A phenylalanine lies among helices on the surface of enamine deaminase RidA from Pseudomonadota, with small alanine, glycine and serine residues nearby and charged side chains to one flank. This patch is the target of a 112-residue nanobody. All structures and binding changes described here are predictions of a computational model, not experimental observations.

Target sequence: MPVTFANPAGVHAPGSRYSHAALVEGPGRRLVISGQIGVAPDGTVLPAGEDQIRQAIANLGAILSAHGMGPANIVKLGVFLTDRALIPVWRAEREKFLGTLAPTSTLLLVAGLADPRFVFEVEAEAVG

Starting nanobody sequence: EVQLVESGGGLVQAGGSLRLSCVASGIGYKMDFMAWYRQPPGNERDWVATIYDEIPNYADSVKGRFTVSRDNAKNTLYLQMNSLEPEDTATYYCWDITRNIWGQGTLVTVSS

Co-folded model of the target and the binder:
């Protein structure tokens, strides 16, 4: 399933490593992934902050891998944080996870997540 | 150019153990996001385990028996396989998920 990422000239350049659009054409598989949170496979809730972000990314990666996909298959990320101070932490972890890849992305600061212990959630769509 | 080379496969009796290695070529290579897959004879590739940074995840069929780990100083990914069963017979592949690079595989045969 071909994917074309685009940043049209009529729109301001992205301020971070993401793309404005992803055009998906043709036959293929679409994997839609529920928001991942900082909970380990045994149900342990990780400490708020960097540990939750790393665990959520690992959960996302495991879901991709289980379907024979990887970060290059991601076309959309939805990122939810409860603390502005965590944005740089997310960006550092994002670089490790995505390298130079620039999927479409929405990042929000939210008043809270489903459980007050959670400070980070990431959802994704992938094709491939 | 980066290449991944698996090793450590072989013939082992049921109940035994093997440790697989996956070595990455290339200076400055980092194994931040890696997986192990296996392909049983005549079947599709099945996911075995992933590791993101230091955080592992496992397929239910291997949980508690297999352990994935990484040695960054040696650019090596490991799969420790304990309590092996005949159903674990497969060619095992390592996969760099971030770079989308697969190794050539190493054969594991578990006999009764």
């Amino acid at each position: 399933m071909p994917v074309t990422f685009a940043n049209p000239a009529g729109v301001h350049a992205p301020g971070s490593r993401y793309s404005h659009a992803a055009l998906v054409e043709g036959p293929g598989r679409r994997l839609v992934i529920s928001g991942q949170i900082g909970v380990a496979p045994d149900g342990t809730v990780l400490p708020a902050g960097e540990d939750q972000i790393r665990q959520a990314i690992a959960n996302l990666g495991a879901i991709l891998s289980a379907h024979g996909m990887g970060p290059a298959n991601i076309v959309k990320l939805g990122v939810f944080l409860t603390d502005r101070a965590l944005i740089p932490v997310w960006r550092a972890e994002r670089e490790k996870f995505l390298g130079t890849l620039a999927p479409t992305s929405t990042l929000l600061l939210v008043a809270g997540l489903a459980d007050p212990r959670f400070v980070f959630e990431v959802e994704a769509e992938a094709v491939g | 150019e980066v290449q991944l080379v698996e090793s450590g496969g072989g013939l082992v009796q049921a109940g035994g153990s093997l440790r697989l290695s996956c070595v990455a070529s290339g200076i400055g290579y980092k194994m931040d996001f890696m997986a192990w897959y296996r392909q049983p004879p005549g079947n599709e590739r099945d996911w075995v385990a992933t590791i993101y940074d230091e955080i592992p995840n496992y397929a239910d069929s291997v949980k508690g028996r297999f352990t994935v780990s990484r040695d960054n100083a040696k650019n090596t990914l490991y799969l420790q396989m304990n309590s092996l069963e005949p159903e674990d017979t497969a060619t095992y592949y390592c996969w760099d998920i971030t770079r989308n690079i697969w190794g050539q595989g190493t054969l594991v045969t578990v006999s009764s």

Residues are numbered sequentially along each chain, without an antibody numbering scheme. In each round, a script mutates the parent sequence, meaning the best nanobody so far, and the variant is compared with that parent.

## Round 1: F33M

F33M replaces a CDR1 ring that rests against target Gly61, Pro71 and Phe97. The mutation is predicted to be strongly deleterious and is dropped. The model finds no reliable pose for the variant. A flexible methionine probably covers this nonpolar patch less well than a flat, rigid ring.

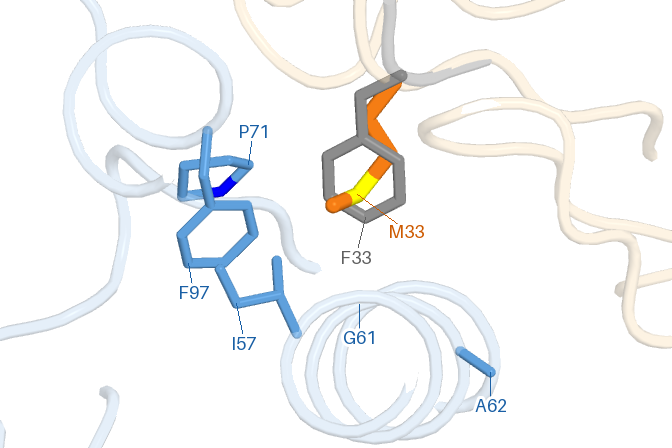
F33M overlaid on the parent pose near target Gly61, Pro71 and Phe97, with the old side chain in gray, the new one in orange and target residues in blue. Only one of the repeated predictions is pictured each time, with dashes for its possible hydrogen bonds; the discussion ignores those that don't recur across predictions.

## Round 2: D53N

In CDR2, D53N alters an aspartate that forms salt bridges with target Arg54 and Lys96. By the model, the variant is less likely to bind, so the parent stands. Its placement is uncertain, but asparagine keeps the shape of aspartate without the charge, which suggests that attraction to these basic residues matters.

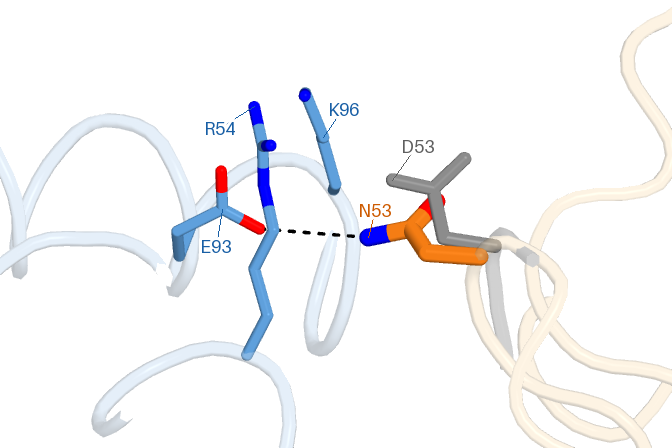
D53N beside target Arg54, Glu93 and Lys96.

## Round 3: A35H and I97F

A35H changes a CDR1 alanine that only grazes target Ser65, and I97F changes a CDR3 isoleucine lying against target Gly70 and Pro71. The pair is predicted to destabilize the complex severely and is discarded. No dependable pose emerges. Both side chains grow, so crowding is plausible, although neither can be blamed individually.

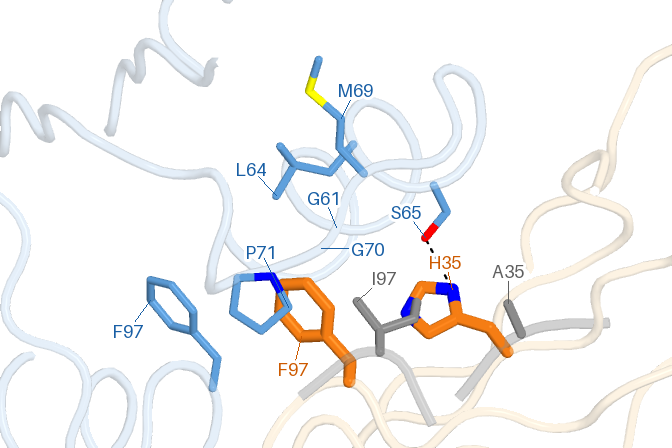
A35H and I97F near target Ser65, Gly70 and Pro71.

## Round 4: Y52W, I55H and P56I

Y52W, I55H and P56I all fall in CDR2. Binder Tyr52 contacts target Ile57, Ala58 and Phe97 and hydrogen-bonds to Glu93. Binder Ile55 meets target Arg54, Gln55 and Ala58, while binder Pro56 brushes target Pro41. The combination is predicted to be deleterious and is not kept. With no settled pose, the cause is unclear: a larger ring, a more polar side chain or the loss of proline's rigidity could each disturb the loop.

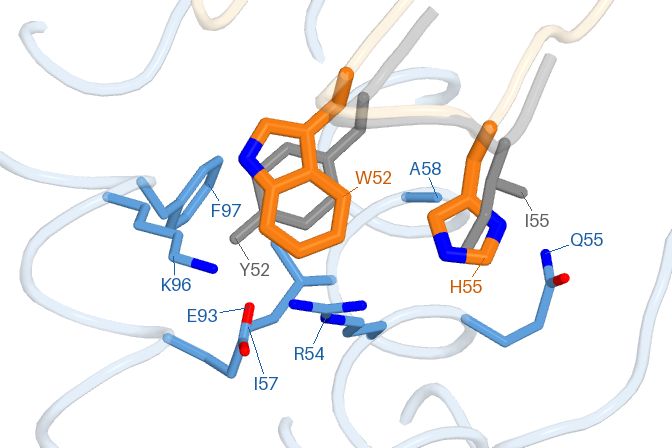
Y52W and I55H near target Arg54, Gln55, Ala58 and Phe97.

## Round 5: Y52E

Y52E acts alone on the tyrosine that contacts target Ile57, Ala58 and Phe97 and bonds to both the side chain and backbone of Glu93. The model rates this variant far less likely to bind, leaving the parent unchanged. It cannot be placed reliably. Glutamate presumably suits the site poorly, bringing a negative charge close to nonpolar residues and to the acidic Glu93.

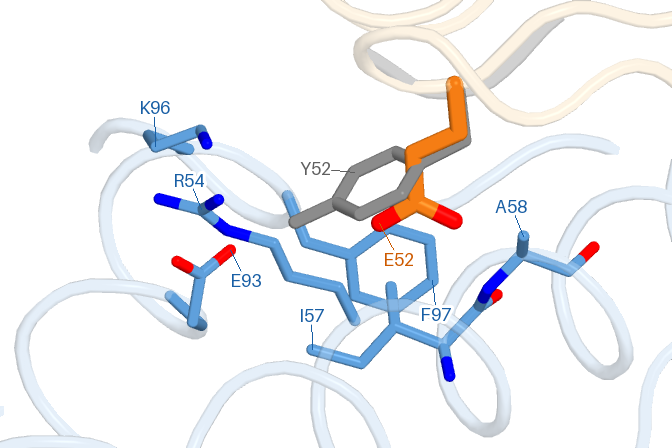
Y52E overlaid on the parent pose near target Ile57, Glu93 and Phe97.

## Round 6: D32Y and E54D

D32Y replaces a CDR1 aspartate in marginal contact with target Lys96, and E54D shortens a CDR2 glutamate that has no consistent partner. Together they are predicted to be beneficial, and this variant becomes the parent sequence.

Binder Tyr32 lies against target Lys96, and binder Asp54 forms a salt bridge with target Arg54. Binder Tyr52 and Thr98 also engage Lys96, the latter through a hydrogen bond to its backbone. Across the interface, binder Tyr37 loses its bond to target Gly68, and binder Trp95 leaves target Gly68 and Met69. A ring against lysine's hydrocarbon stem and an added charge pair could both help, but their contributions are not separated.

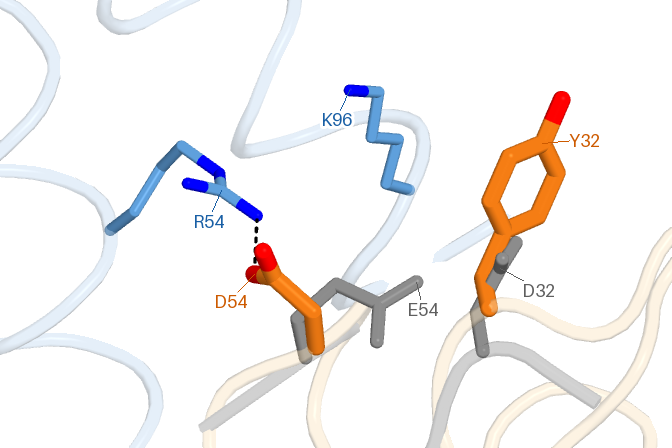
D32Y and E54D with target Arg54 and Lys96.

## Round 7: F33M, Y52H and N57F

F33M again replaces the ring on target Gly61, Pro71 and Phe97. Y52H replaces a tyrosine that now contacts target Arg54, Ile57, Ala58, Glu93, Lys96 and Phe97, and N57F an asparagine touching target Ala62. The set is predicted to stabilize the complex, and all three mutations are carried forward.

Binder Phe57 spreads over target Pro41, Ala58, Asn59 and Ala62. Binder Met33 retains target Gly61 and Phe97, while binder His52 keeps only target Ile57 and Ala58. Binder Tyr32 reaches target Phe97, and binder Tyr37 bonds to the backbone of target Ala66 and Gly68, although binder Asp53 parts from target Arg54. Given round 1, the gain probably arises in CDR2, perhaps because the new phenyl ring covers a surface of small side chains.

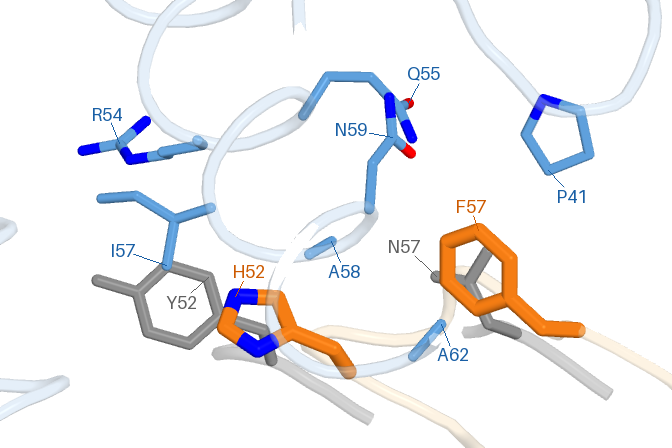
Y52H and N57F near target Pro41, Ile57, Ala58, Asn59 and Ala62.

## Round 8: T50Y

T50Y substitutes a CDR2 threonine that now sits against target Ser65 and hydrogen-bonds to it. A large destabilization of the complex is predicted, and threonine stays. The variant has no credible pose. Tyrosine also carries a hydroxyl, but is probably too long and bulky for a position so close to the target helix.

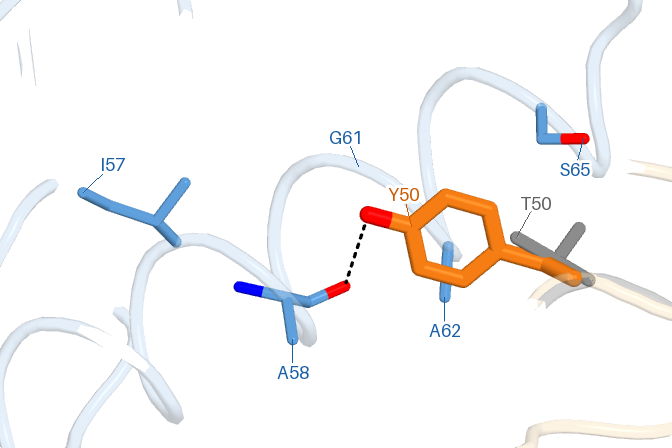
T50Y near target Gly61, Ala62 and Ser65.

## Round 9: T50R, D53E and I97V

T50R changes the same partner of target Ser65. D53E lengthens an aspartate with no stable contact in this parent, and I97V trims an isoleucine that now also rests on Ser65. By the model, the variant is much less likely to bind, and it is set aside. No pose is resolved. Arginine may crowd the helix, as proposed for tyrosine, but the other mutations could contribute.

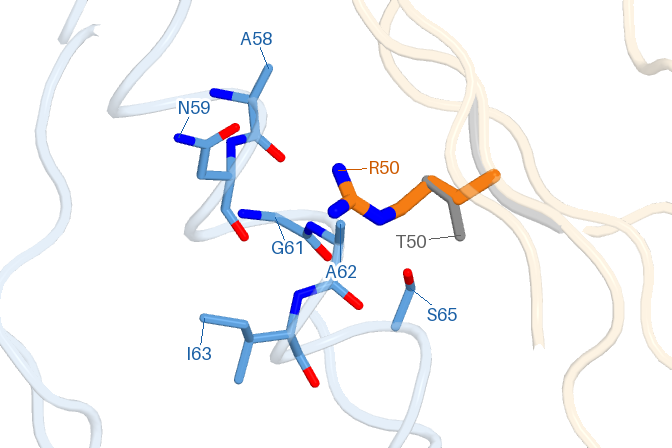
T50R overlaid on the parent pose near target Gly61, Ala62 and Ser65.

## Round 10: I55G and P56K

I55G removes the side chain lying on target Gln55 and Ala58, while P56K replaces the proline at the edge of target Pro41. This pair is predicted to be highly deleterious and is rejected. The binder's position is left undefined. Adding glycine and removing proline may loosen CDR2, besides giving up the isoleucine's nonpolar contact.

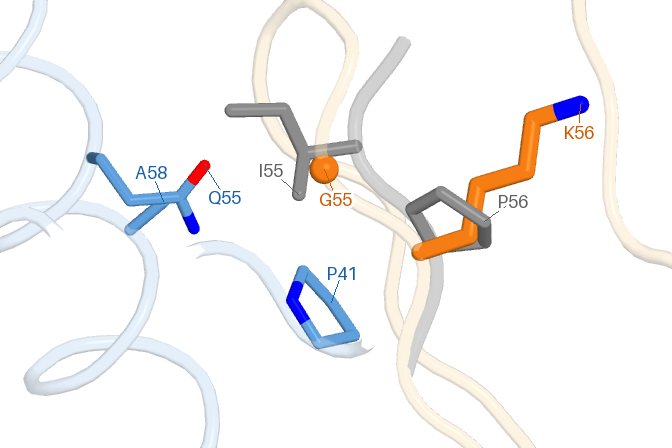
I55G and P56K overlaid on the parent pose near target Pro41, Gln55 and Ala58.

## Round 11: Y32W, P56A and I97N

Y32W enlarges the ring on target Lys96 and Phe97, P56A changes the proline skimming target Pro41, and I97N makes the side chain on target Ser65 polar. The three are predicted to destabilize the complex greatly, and none is retained. The mutations span all three CDRs and yield no trustworthy pose, so the loss cannot be assigned.

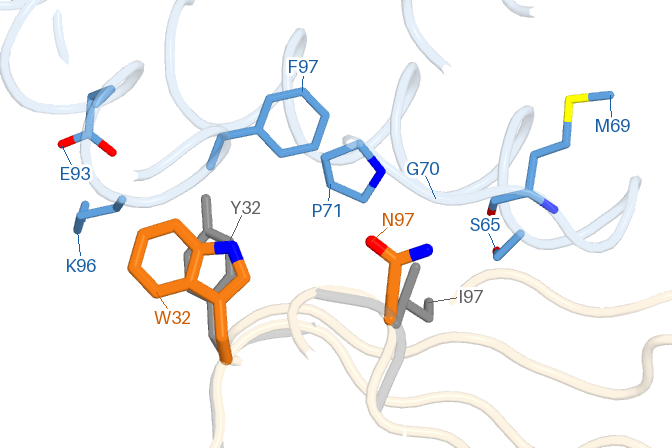
Y32W and I97N overlaid on the parent pose near target Ser65, Pro71, Lys96 and Phe97.

## Round 12: F57L and I97N

F57L replaces the ring covering target Pro41, Ala58, Asn59 and Ala62, and I97N again replaces the isoleucine on target Ser65. The result is less likely to bind, by the model, and the parent is kept.

Binder Leu57 reaches the same residues as phenylalanine, and binder Asn97 hydrogen-bonds to target Ser65 and touches Pro71. However, binder Tyr32 loses target Phe97, and binder Tyr37 exchanges its bonds to the backbone of target Ala66 and Gly68 for simple contact with Ser65 and Gly68. The new hydrogen bond apparently fails to offset this shift, which either mutation could cause.

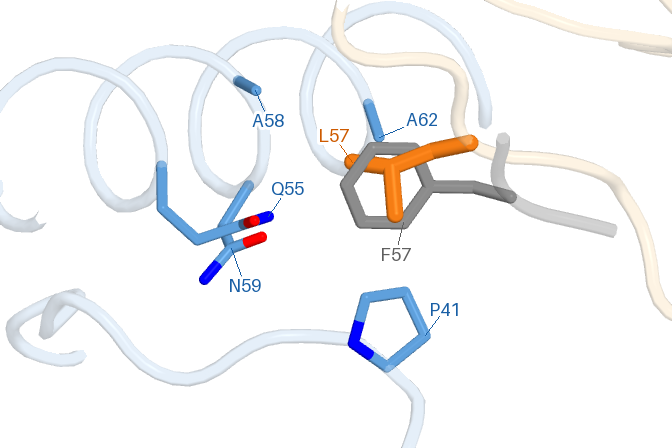
F57L near target Pro41, Ala58, Asn59 and Ala62.

## Round 13: T50S, I55R and I97L

T50S and I97L alter side chains that meet target Ser65, while I55R puts a charge in place of the isoleucine on target Gln55 and Ala58. The model predicts a strongly deleterious effect, so the set is dropped. No pose is firm enough to explain it. Arginine, potentially repelled by target Arg54, is one suspect, but the two conservative changes are not cleared.

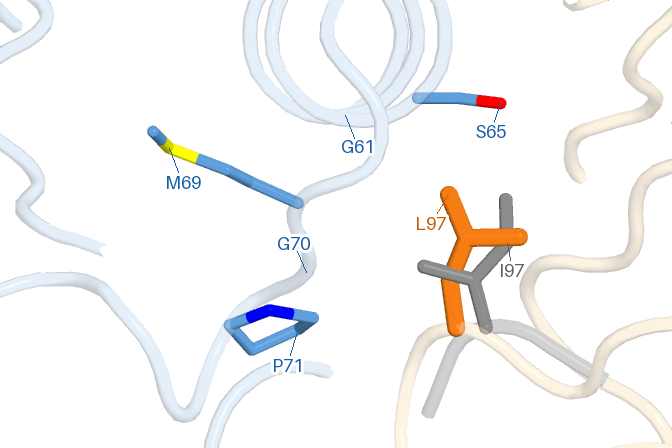
I97L near target Ser65, Gly70 and Pro71.

## Round 14: M33F

M33F returns the starting residue to a position where methionine contacts target Gly61 and Phe97. The mutation is predicted to be beneficial and enters the parent sequence. Binder Phe33 keeps these contacts and adds target Ser65 and Pro71, suggesting that the ring fills the patch more completely. This agrees with round 1 and implies that methionine was a cost masked by its companions in round 7.

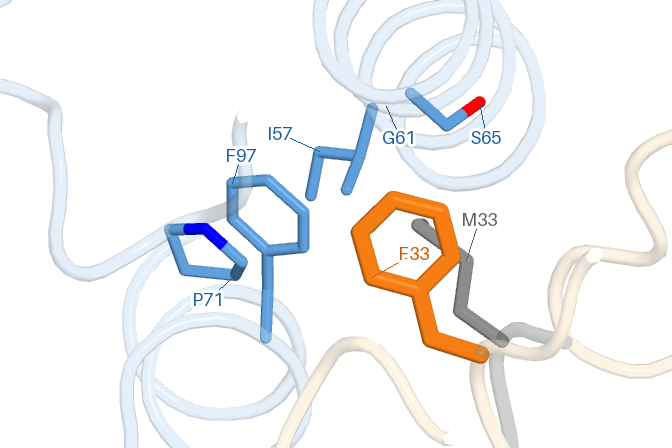
M33F among target Gly61, Ser65, Pro71 and Phe97.

## Round 15: H52Y and W95F

H52Y restores tyrosine where histidine now contacts target Ala58 and Phe97. W95F shrinks a CDR3 tryptophan resting on target Ser65, Gly68 and Met69. The pair is predicted to destabilize the complex sharply and is not adopted.

Binder Tyr52 adds target Arg54, Ile57 and a hydrogen bond to Glu93, which binder Tyr32 also bonds. Binder Phe95, however, has no lasting contact. Binder Phe33 loses target Ser65, and binder Tyr37 loses its bonds to target Ala66 and Gly68. The nanobody seems to lean toward Glu93 at the expense of the opposite edge, though either mutation could drive this.

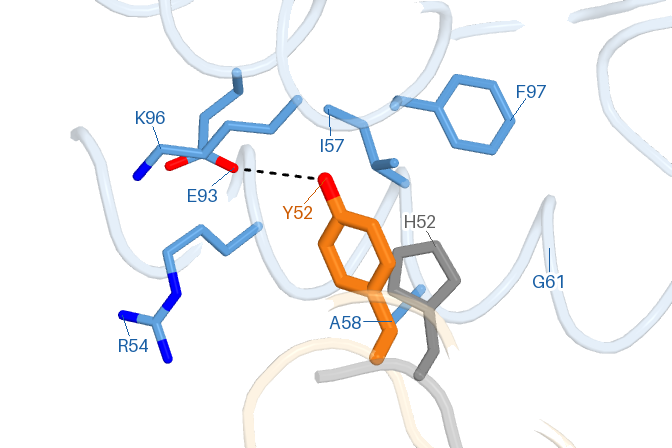
H52Y near target Arg54, Ile57, Ala58, Glu93 and Phe97.

## Round 16: F33Y and F57R

F33Y adds a hydroxyl to the ring on target Gly61, Ser65, Pro71 and Phe97. F57R replaces the ring on target Pro41, Ala58, Asn59 and Ala62. In the model, binding becomes far less likely, and both phenylalanines stay. No convincing pose is found. Each mutation brings polarity to a largely nonpolar contact, and either may be costly.

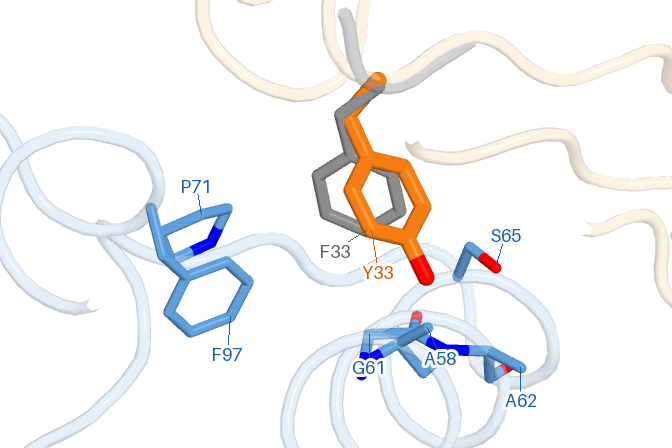
F33Y overlaid on the parent pose near target Gly61, Ser65, Pro71 and Phe97.

## Round 17: I97G

I97G deletes the CDR3 side chain that lies against target Ser65. It is predicted to be severely deleterious, and isoleucine is retained.

Binder Gly97 only grazes target Pro71 and Ala72. Binder Phe33 loses target Ser65, binder Tyr37 loses its bonds to target Ala66 and Gly68, and binder Asp53 approaches the like-charged target Glu93. The isoleucine therefore appears to hold the pose in register, despite its modest direct contact.

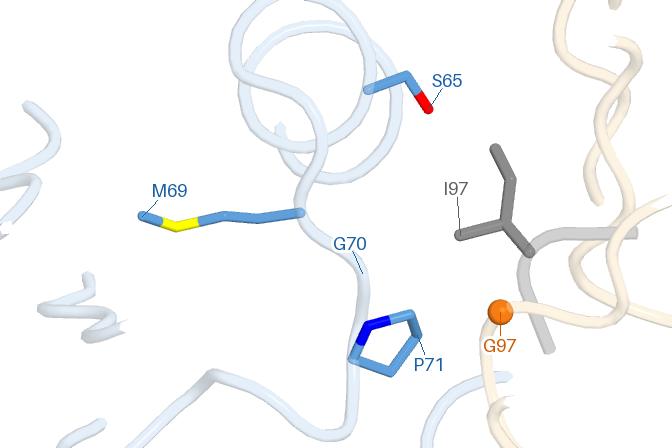
I97G near target Ser65, Met69, Gly70 and Pro71.

## Resulting design and target preferences

The best design is the round 14 variant, which differs from the start by D32Y, Y52H, E54D and N57F. The model places it with confidence and rates it far more likely to bind than the starting nanobody.

Final nanobody sequence: EVQLVESGGGLVQAGGSLRLSCVASGIGYKMYFMAWYRQPPGNERDWVATIHDDIPFYADSVKGRFTVSRDNAKNTLYLQMNSLEPEDTATYYCWDITRNIWGQGTLVTVSS

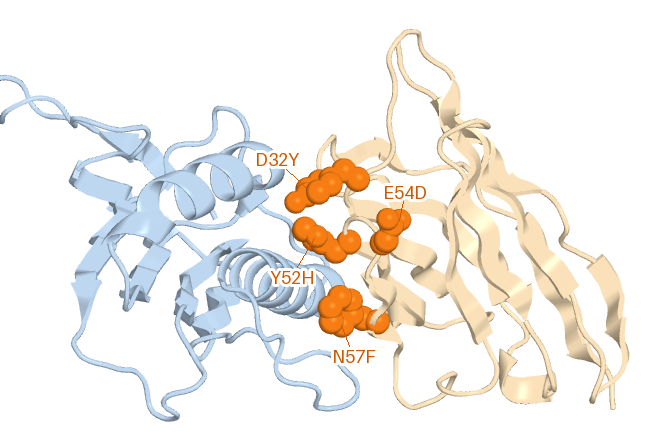
The final complex, with the target in pale blue, the binder in pale orange and side chains that differ from the start as orange spheres.

The predictions favor rings laid over this target's small and nonpolar residues. Binder Phe33, covering target Gly61, Ser65, Pro71 and Phe97, has the clearest support. Binder Phe57 on target Pro41, Ala58, Asn59 and Ala62, Tyr32 on target Lys96 and Phe97, and His52 on target Ala58 and Phe97 are favored only as parts of combinations.

Around target Ser65, the preferred binder has a compact hydrogen-bonding Thr50, a branched nonpolar Ile97 and a broad Trp95. Framework Trp47 contacts the same helix, and framework Tyr37 bonds to the backbone of target Ser65, Ala66 and Gly68. On the other flank, binder Ile55 covers target Gln55 and Ala58, and acidic Asp53 pairs with target Lys96. Binder Asp54 is retained, although its salt bridge does not persist in the final model.

The predictions argue against methionine at binder position 33, bulk at 50, glutamate at 52, loss of charge at 53 and glycine at 97. More tentatively, they discourage replacing binder Ile55, Pro56 or Trp95, since every combination that does so fares worse.